An asparagine on a β-strand of the target, small ribosomal subunit protein bS6 from Saganbacteria, is where two loops of the starting nanobody meet: CDR1 and CDR3 both hydrogen-bond to it. The site takes in this strand and a neighbouring helix bearing glutamates and small hydrophobic side chains.

Target sequence: MRDYEALVILKPILTEEQVASFVARAKKKIESKNGEFVKVENMGNRKLPFRMNKHKSEKDGLFILIKFKGEGDIVFALRDDFRIQEDILRHLISHVSEDQKVLIEELEVEHVAEVKEAN

Starting nanobody: QVQLQESGGGLVQAGGSLRLSCAASGSNTFLLQYGWYRQAPGKEREFVAGIARFVPTDYADSVKGRFTISRDNAKNTVYLQMNSLKPEDTAVYYCAVSLSWDASRIGRRPEEYDYWGQGTQVTVSS

Co-folded model of the target and the binder:
């Protein structure tokens, strides 16, 4: 099993229960792929360096870091699940060996902030 | 930033009960791991109980079966119900929170907690 981190930016207006429900959903998806949910970190509201919302610019997002273990196909499954969730402004899944600063910098790249319609 | 306010301390006779409260406020008050610690005069701060989502609650052996930790998610408040109090339970009780926690266990080391309250005195007379 490999070590992974998912850095997820949520809408800043969510209630604590809504944030907990997001985490519970992620945990369930990880475990359904025989993965291990390892750790959660509340990184708090942070200013976004880019626009995330089609109707109104979000200036802040709630940053949640999830550490988990699993096989390579777990990453694909988790990304697919994240893409369909309206409350997620942006996400990035990477190997734990990467520096957290690099993870945040990679998220700052424009053009992948939201679910985009293709076709 | 999290601010913690403990309340509910006081003087009680042995065998009595108290309920402590820890209210969290500030700019980052969701998905917190809460811990209760206590410190008697001249002693090290010791873990009492902890609660976080997705993890079984944890208790120090000295309080198991007598103390119950619970959480009101709607109010960002955690409670410590203390029953069958003994003189040995006399201490300043501290609430602490961490923004990061292990999904398999409650953190028991003080270094695992990021923010601390100022404490509330519990005194149990014989």
């Amino acid at each position: 099993m490999r070590d992974y981190e998912a850095l997820v930016i949520l809408k800043p207006i969510l209630t604590e229960e809504q944030v907990a429900s997001f985490v519970a959903r992620a945990k369930k998806k990880i475990e359904s792929k025989n993965g291990e949910f390892v750790k959660v970190e509340n990184m708090g509201n942070r200013k976004l360096p880019f626009r995330m919302n089609k109707h109104k610019s979000e200036k802040d997002g709630l940053f949640i870091l999830i550490k988990f273990k699993g096989e390579g196909d777990i990453v694909f499954a988790l990304r697919d699940d994240f893409r369909i969730q309206e409350d997620i402004l942006r996400h990035l899944i990477s190997h734990v060996s990467e520096d957290q600063k690099v993870l945040i910098e990679e998220l700052e790249v424009e053009h992948v902030a939201e679910v985009k319609e293709a076709n | 930033q999290v601010q913690l306010q403990e309340s509910g301390g006081g003087l009680v006779q042995a065998g009595g009960s108290l309920r402590l409260s820890c209210a969290a406020s500030g700019s980052n008050t969701f998905l917190l791991q809460y811990g209760w610690y206590r410190q008697a005069p001249g002693k090290e701060r010791e873990f009492v109980a902890g609660i976080a989502r997705f993890v079984p609650t944890d208790y120090a052996d000295s309080v198991k079966g007598r103390f119950t930790i619970s959480r009101d998610n709607a109010k960002n408040t955690v409670y410590l119900q203390m029953n069958s109090l003994k003189p040995e339970d006399t201490a300043v009780y501290y609430c602490a929170v961490s923004l990061s926690w292990d999904a398999s266990r409650i953190g028991r080391r003080p270094e695992e907690y990021d923010y601390w309250g100022q404490g509330t005195q519990v005194t149990v007379s014989s």

Numbering runs sequentially along each chain and follows no antibody scheme. However plausible they look, the structures and binding effects described here are computed, and none has been measured.

The asparagine is the target's Asn42, which CDR1 reaches through Asn28 and Phe30. In CDR3, Leu99, Trp101 and Ala103 pair their backbones with those of target Asn42, Val40 and Val38. The nanobody's Phe30, Leu31, Arg53 and Phe54 cover the helix. Each step mutates the template, the best design so far, which is initially the starting nanobody.

Step 1, Asn28Gln + Phe30Leu + Leu99Asp, sends computed binding sharply down. All three original residues bond to target Asn42, and Phe30 also rests against target Glu16, Val19 and Leu62. The variant cannot be placed reliably. Losing the aromatic ring may hurt, but no single mutation can be blamed, and the template stands.

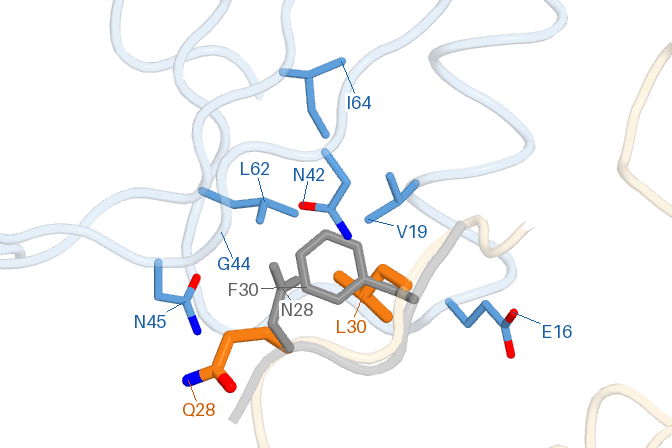
Phe30Leu and Asn28Gln near target Glu16, Val19, Asn42 and Leu62, with old side chains gray, new ones orange and target residues blue. Here and below, any dashes link polar atoms that lie close in one sampled model; the text counts only contacts that most of the models share.

In step 2, Gln33Ala leaves computed binding essentially unchanged. Neither side chain at this CDR1 position keeps contact with the target, so the glutamine appears dispensable. The mutation is not adopted here.

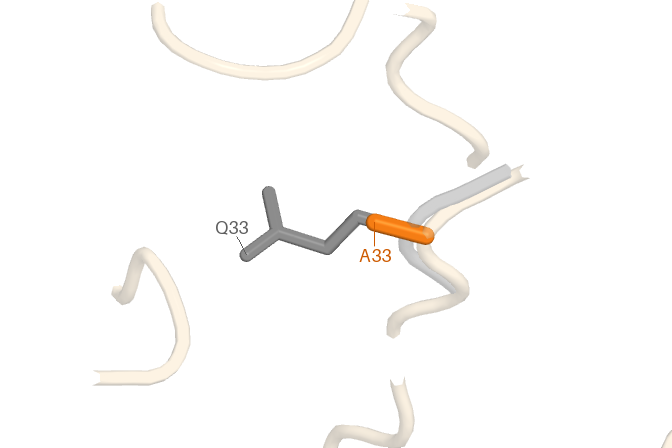
Gln33Ala, with no target residue near enough to draw.

Step 3, Asp58Glu + Gly107Ser + Arg109Asp, is predicted to destabilize the complex severely and is discarded. Asp58 in CDR2 and the two CDR3 residues have no lasting target contacts, yet the variant has no dependable binding geometry. Contacts do not explain this; altered loop shape or charge might.

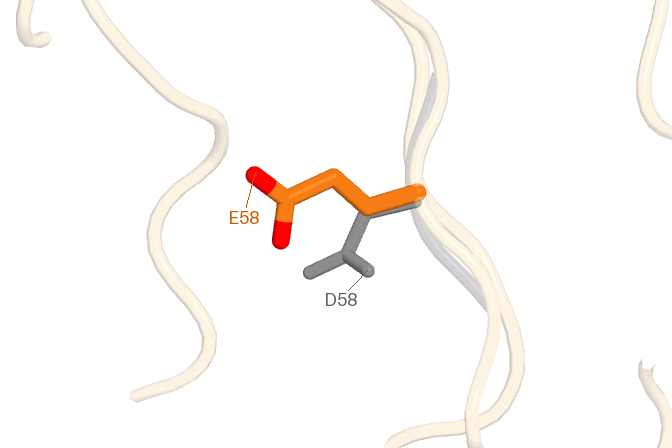
Asp58Glu, with no target residue within drawing range.

With Asp102Tyr in step 4, the nanobody is predicted to bind better. The CDR3 aspartate only grazes target Val38 and Lys39, whereas tyrosine lies against both, although nanobody Ala103 stops packing against Val38. A lysine has a long hydrocarbon stem, which may suit a ring better than a short acid. Tyr102 enters the template.

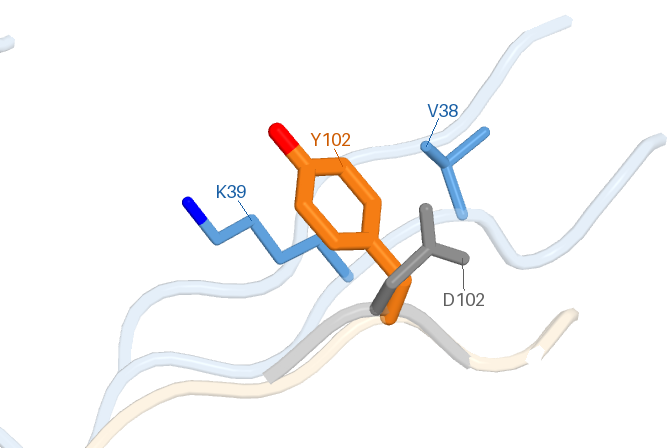
Asp102Tyr beside target Val38 and Lys39.

Step 5 tries Tyr102Leu, and computed binding goes down steeply. Leucine keeps the contact with target Lys39 but loses Val38, suggesting that a branched side chain cannot cover the strand as the ring does. Tyrosine stays.

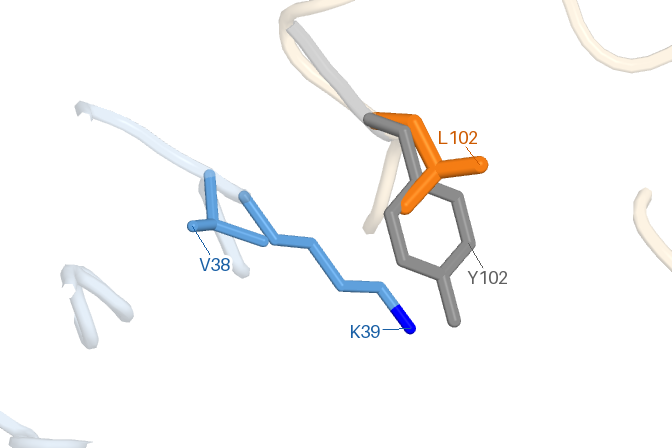
Tyr102Leu beside target Val38 and Lys39.

Tyr102Ala, step 6, is predicted to bind far worse than the template and is dropped. A methyl group scarcely reaches target Val38 and Lys39, which supports the idea that side-chain packing matters here.

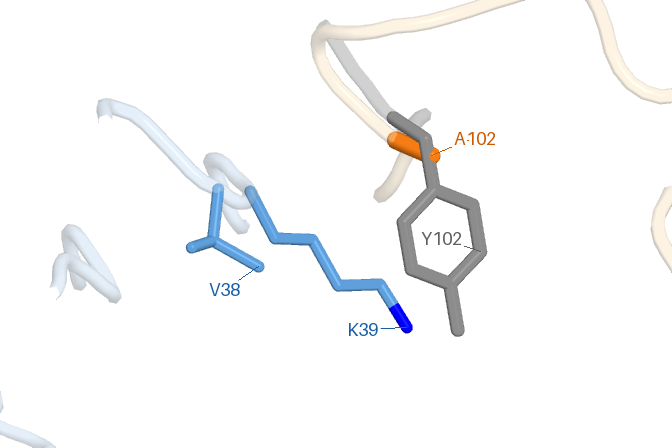
Tyr102Ala with target Val38 and Lys39.

In step 7, Tyr102Phe is predicted to destabilize the complex greatly. Where tyrosine covers target Val38 and Lys39, phenylalanine yields no trustworthy placement. Only the hydroxyl is missing, so a polar tip may matter along with the ring, though the template's contacts do not show why. The template keeps Tyr102.

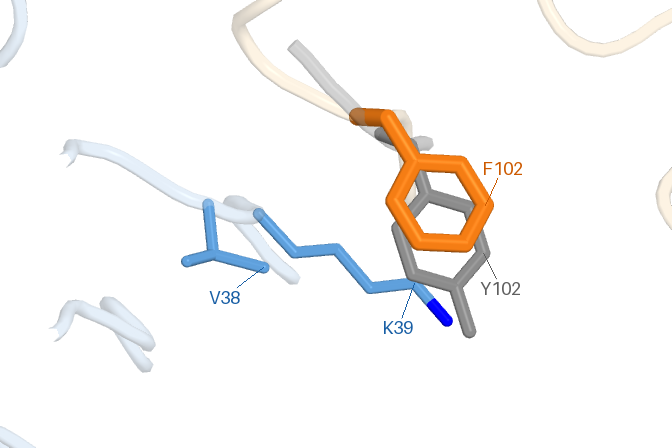
Tyr102Phe next to target Val38 and Lys39.

Step 8, Leu99Phe, makes no appreciable difference to computed binding. Both residues form the same main-chain hydrogen bond with target Asn42, an interaction that needs no particular side chain. Leucine is retained.

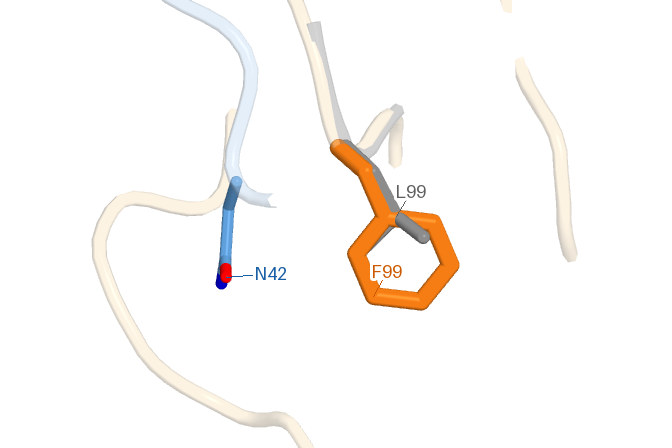
Leu99Phe beside target Asn42.

Step 9 introduces Arg53Glu, and computed binding goes far down. The CDR2 arginine forms a salt bridge with target Glu17 and leans on Ala20; glutamate loses the bridge and hardly meets Ala20. An acid is probably unwelcome beside this acidic stretch of helix, and Arg53 remains.

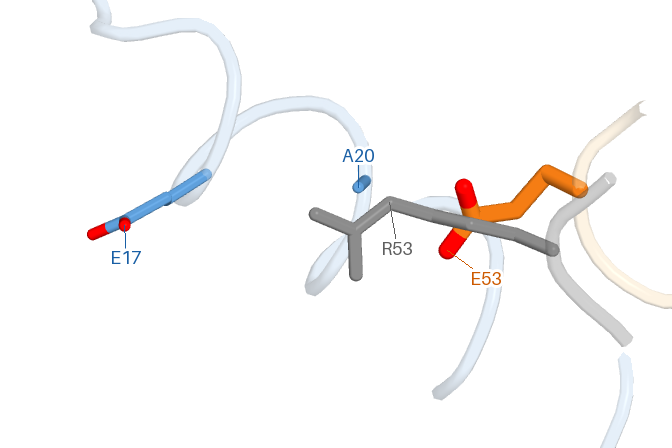
Arg53Glu near target Glu17 and Ala20.

The step 10 variant, Leu99Phe + Ser100Thr + Ala103Ser, is predicted to bind much worse and is set aside. In the template this segment follows the strand, with Ser100 against target Glu41 and Ala103 against Phe37; the variant finds no settled position. Since Leu99Phe alone is neutral, suspicion falls on the other mutations or on the combination.

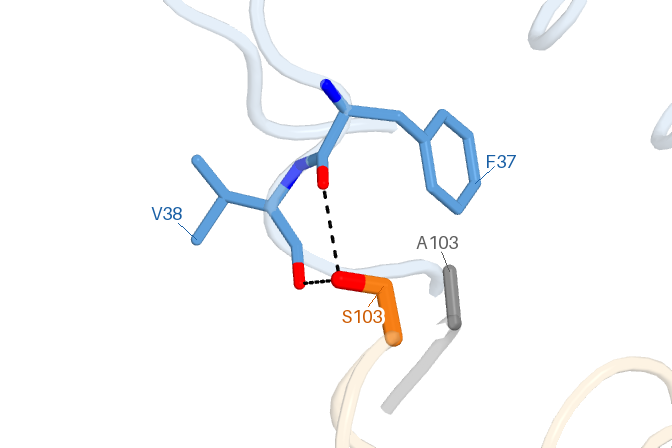
Ala103Ser beside target Phe37 and Val38.

Ala103His, in step 11, is predicted to destabilize the complex strongly. Alanine sits against target Phe37 while its backbone bonds to Val38. Histidine gives no reliable model of the complex, perhaps because a larger, more polar group fits poorly where the backbones run so close. Alanine stays.

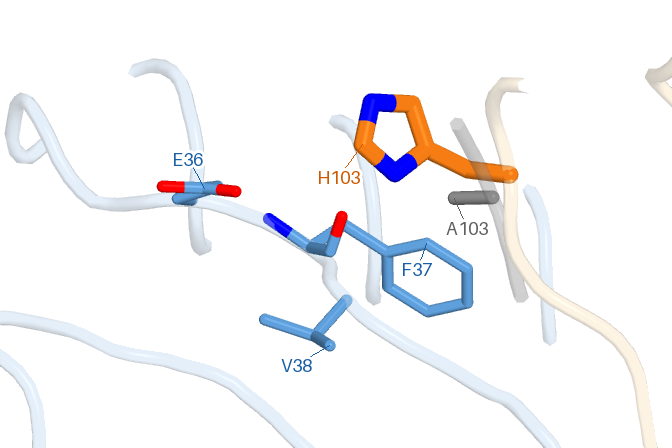
Ala103His near target Glu36, Phe37 and Val38.

At step 12, Asn28Arg takes computed binding down. The hydrogen bond to target Asn42 gives way to one with the Met43 backbone, and nanobody Phe30 gains packing against Asn42. However, the new arginine lies close to target Arg46, and repulsion may outweigh those gains. Asn28 is kept.

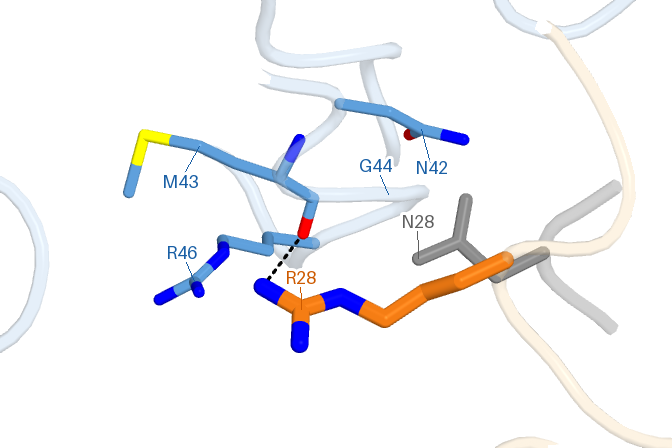
Asn28Arg among target Asn42, Met43, Gly44 and Arg46.

Step 13, Ser100Met, is predicted to bind worse, leaving the template as it is. Serine touches target Glu41, and methionine reaches Lys39 as well. The added contact does not account for the loss, though immobilizing a long, flexible side chain may carry a cost.

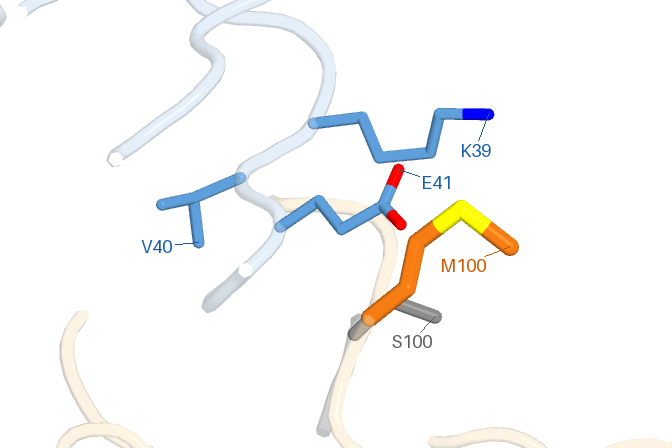
Ser100Met alongside target Lys39, Val40 and Glu41.

With Ser100Gly + Trp101Arg + Tyr102His in step 14, computed binding goes down heavily. The original residues cover the target strand from Val38 to Glu41, and their replacements give no convincing arrangement. Glycine could loosen the loop, arginine could repel target Lys39, or the tyrosine could be missed. These effects cannot be separated, and none of the mutations is kept.

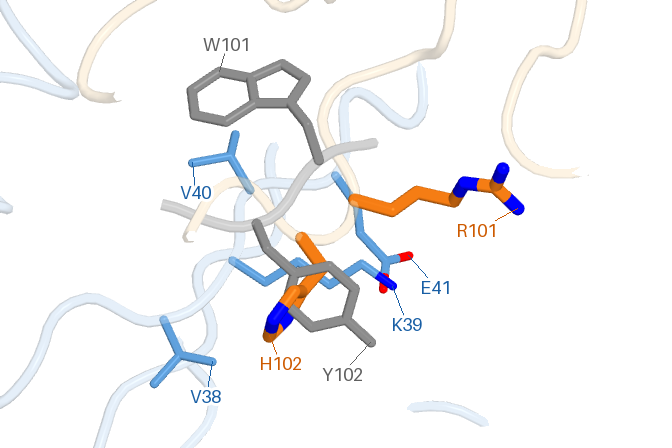
Trp101Arg and Tyr102His, overlaid on the template's pose, with target Val38, Lys39, Val40 and Glu41.

Step 15, Gln33Ala + Thr57Pro + Trp101Ile, is predicted to stabilize the complex, and all three mutations join the template. Positions 33 and 57 make no persistent target contact before or after. Ile101 keeps the backbone bond to target Val40 but lacks the tryptophan's packing there.

Elsewhere, framework Arg71 gains a salt bridge to target Glu16, Tyr102 hydrogen-bonds to target Lys39, and Ala103 again packs against target Val38. Meanwhile Ser100 leaves target Glu41, and Tyr102 leaves Val38. Isoleucine favors strand conformations and proline may stiffen CDR2, but neither is tested alone, and Gln33Ala by itself is neutral.

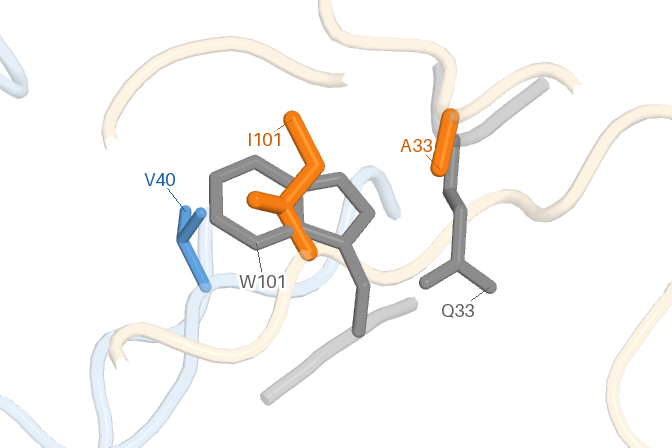
Trp101Ile and Gln33Ala, with target Val40.

In step 16, Phe54Trp makes computed binding go up and is carried forward. The CDR2 phenylalanine lies on target Val23 and Ala24, while tryptophan lies on Ala20 and Val23. Its broader ring may cover these small helix side chains more effectively. Nanobody Asn28 also gains a hydrogen bond to the target's Asn42 backbone, while Tyr102 loses its bond to Lys39.

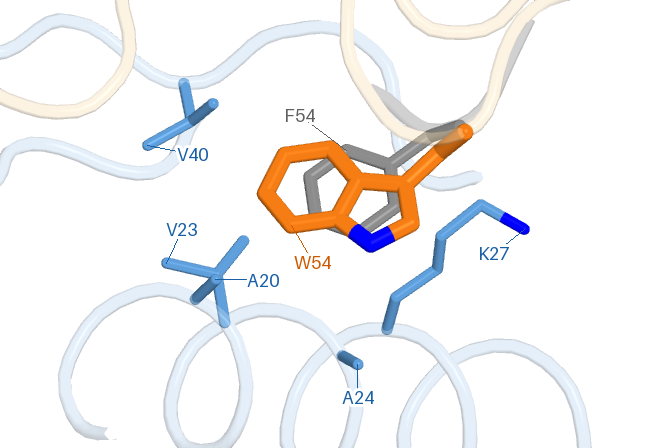
Phe54Trp near target Ala20, Val23, Ala24 and Lys27.

The best design overall carries Gln33Ala + Phe54Trp + Thr57Pro + Trp101Ile + Asp102Tyr. It is predicted to bind far better than the starting nanobody, and its interface is modelled with confidence.

Final nanobody: QVQLQESGGGLVQAGGSLRLSCAASGSNTFLLAYGWYRQAPGKEREFVAGIARWVPPDYADSVKGRFTISRDNAKNTVYLQMNSLKPEDTAVYYCAVSLSIYASRIGRRPEEYDYWGQGTQVTVSS

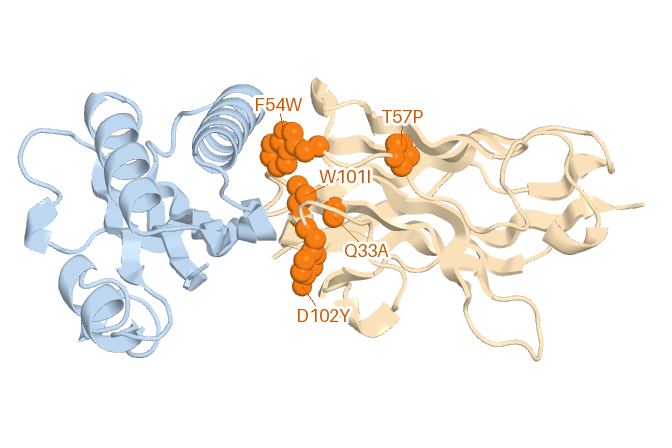
The whole final complex, with the target pale blue, the nanobody pale orange and side chains that differ from the start as orange spheres.

Along the target's strand, the predictions favor a CDR3 whose backbone at positions 99, 101 and 103 pairs with Asn42, Val40 and Val38. Position 99 accepts leucine or phenylalanine, and isoleucine serves at 101 in the combination tested. Small residues are preferred at 100 and 103, namely serine and alanine, with tyrosine at 102 lying against target Lys39. In CDR1, a neutral Asn28 bonds to target Asn42.

On the helix, they favor hydrophobic cover from the nanobody's Phe30, Leu31 and Trp54 over target Val19, Ala20 and Val23. Target Glu16 and Glu17 call for positive or hydrogen-bonding partners, supplied here by Arg53, Arg71 and Asn73.

The predictions argue against an acid at nanobody position 53, a positive charge at 28 near target Arg46, methionine at 100, histidine at 103, and replacing Tyr102 even with phenylalanine. Loop residues outside the interface also deserve care, since changing several together can sharply lower computed binding.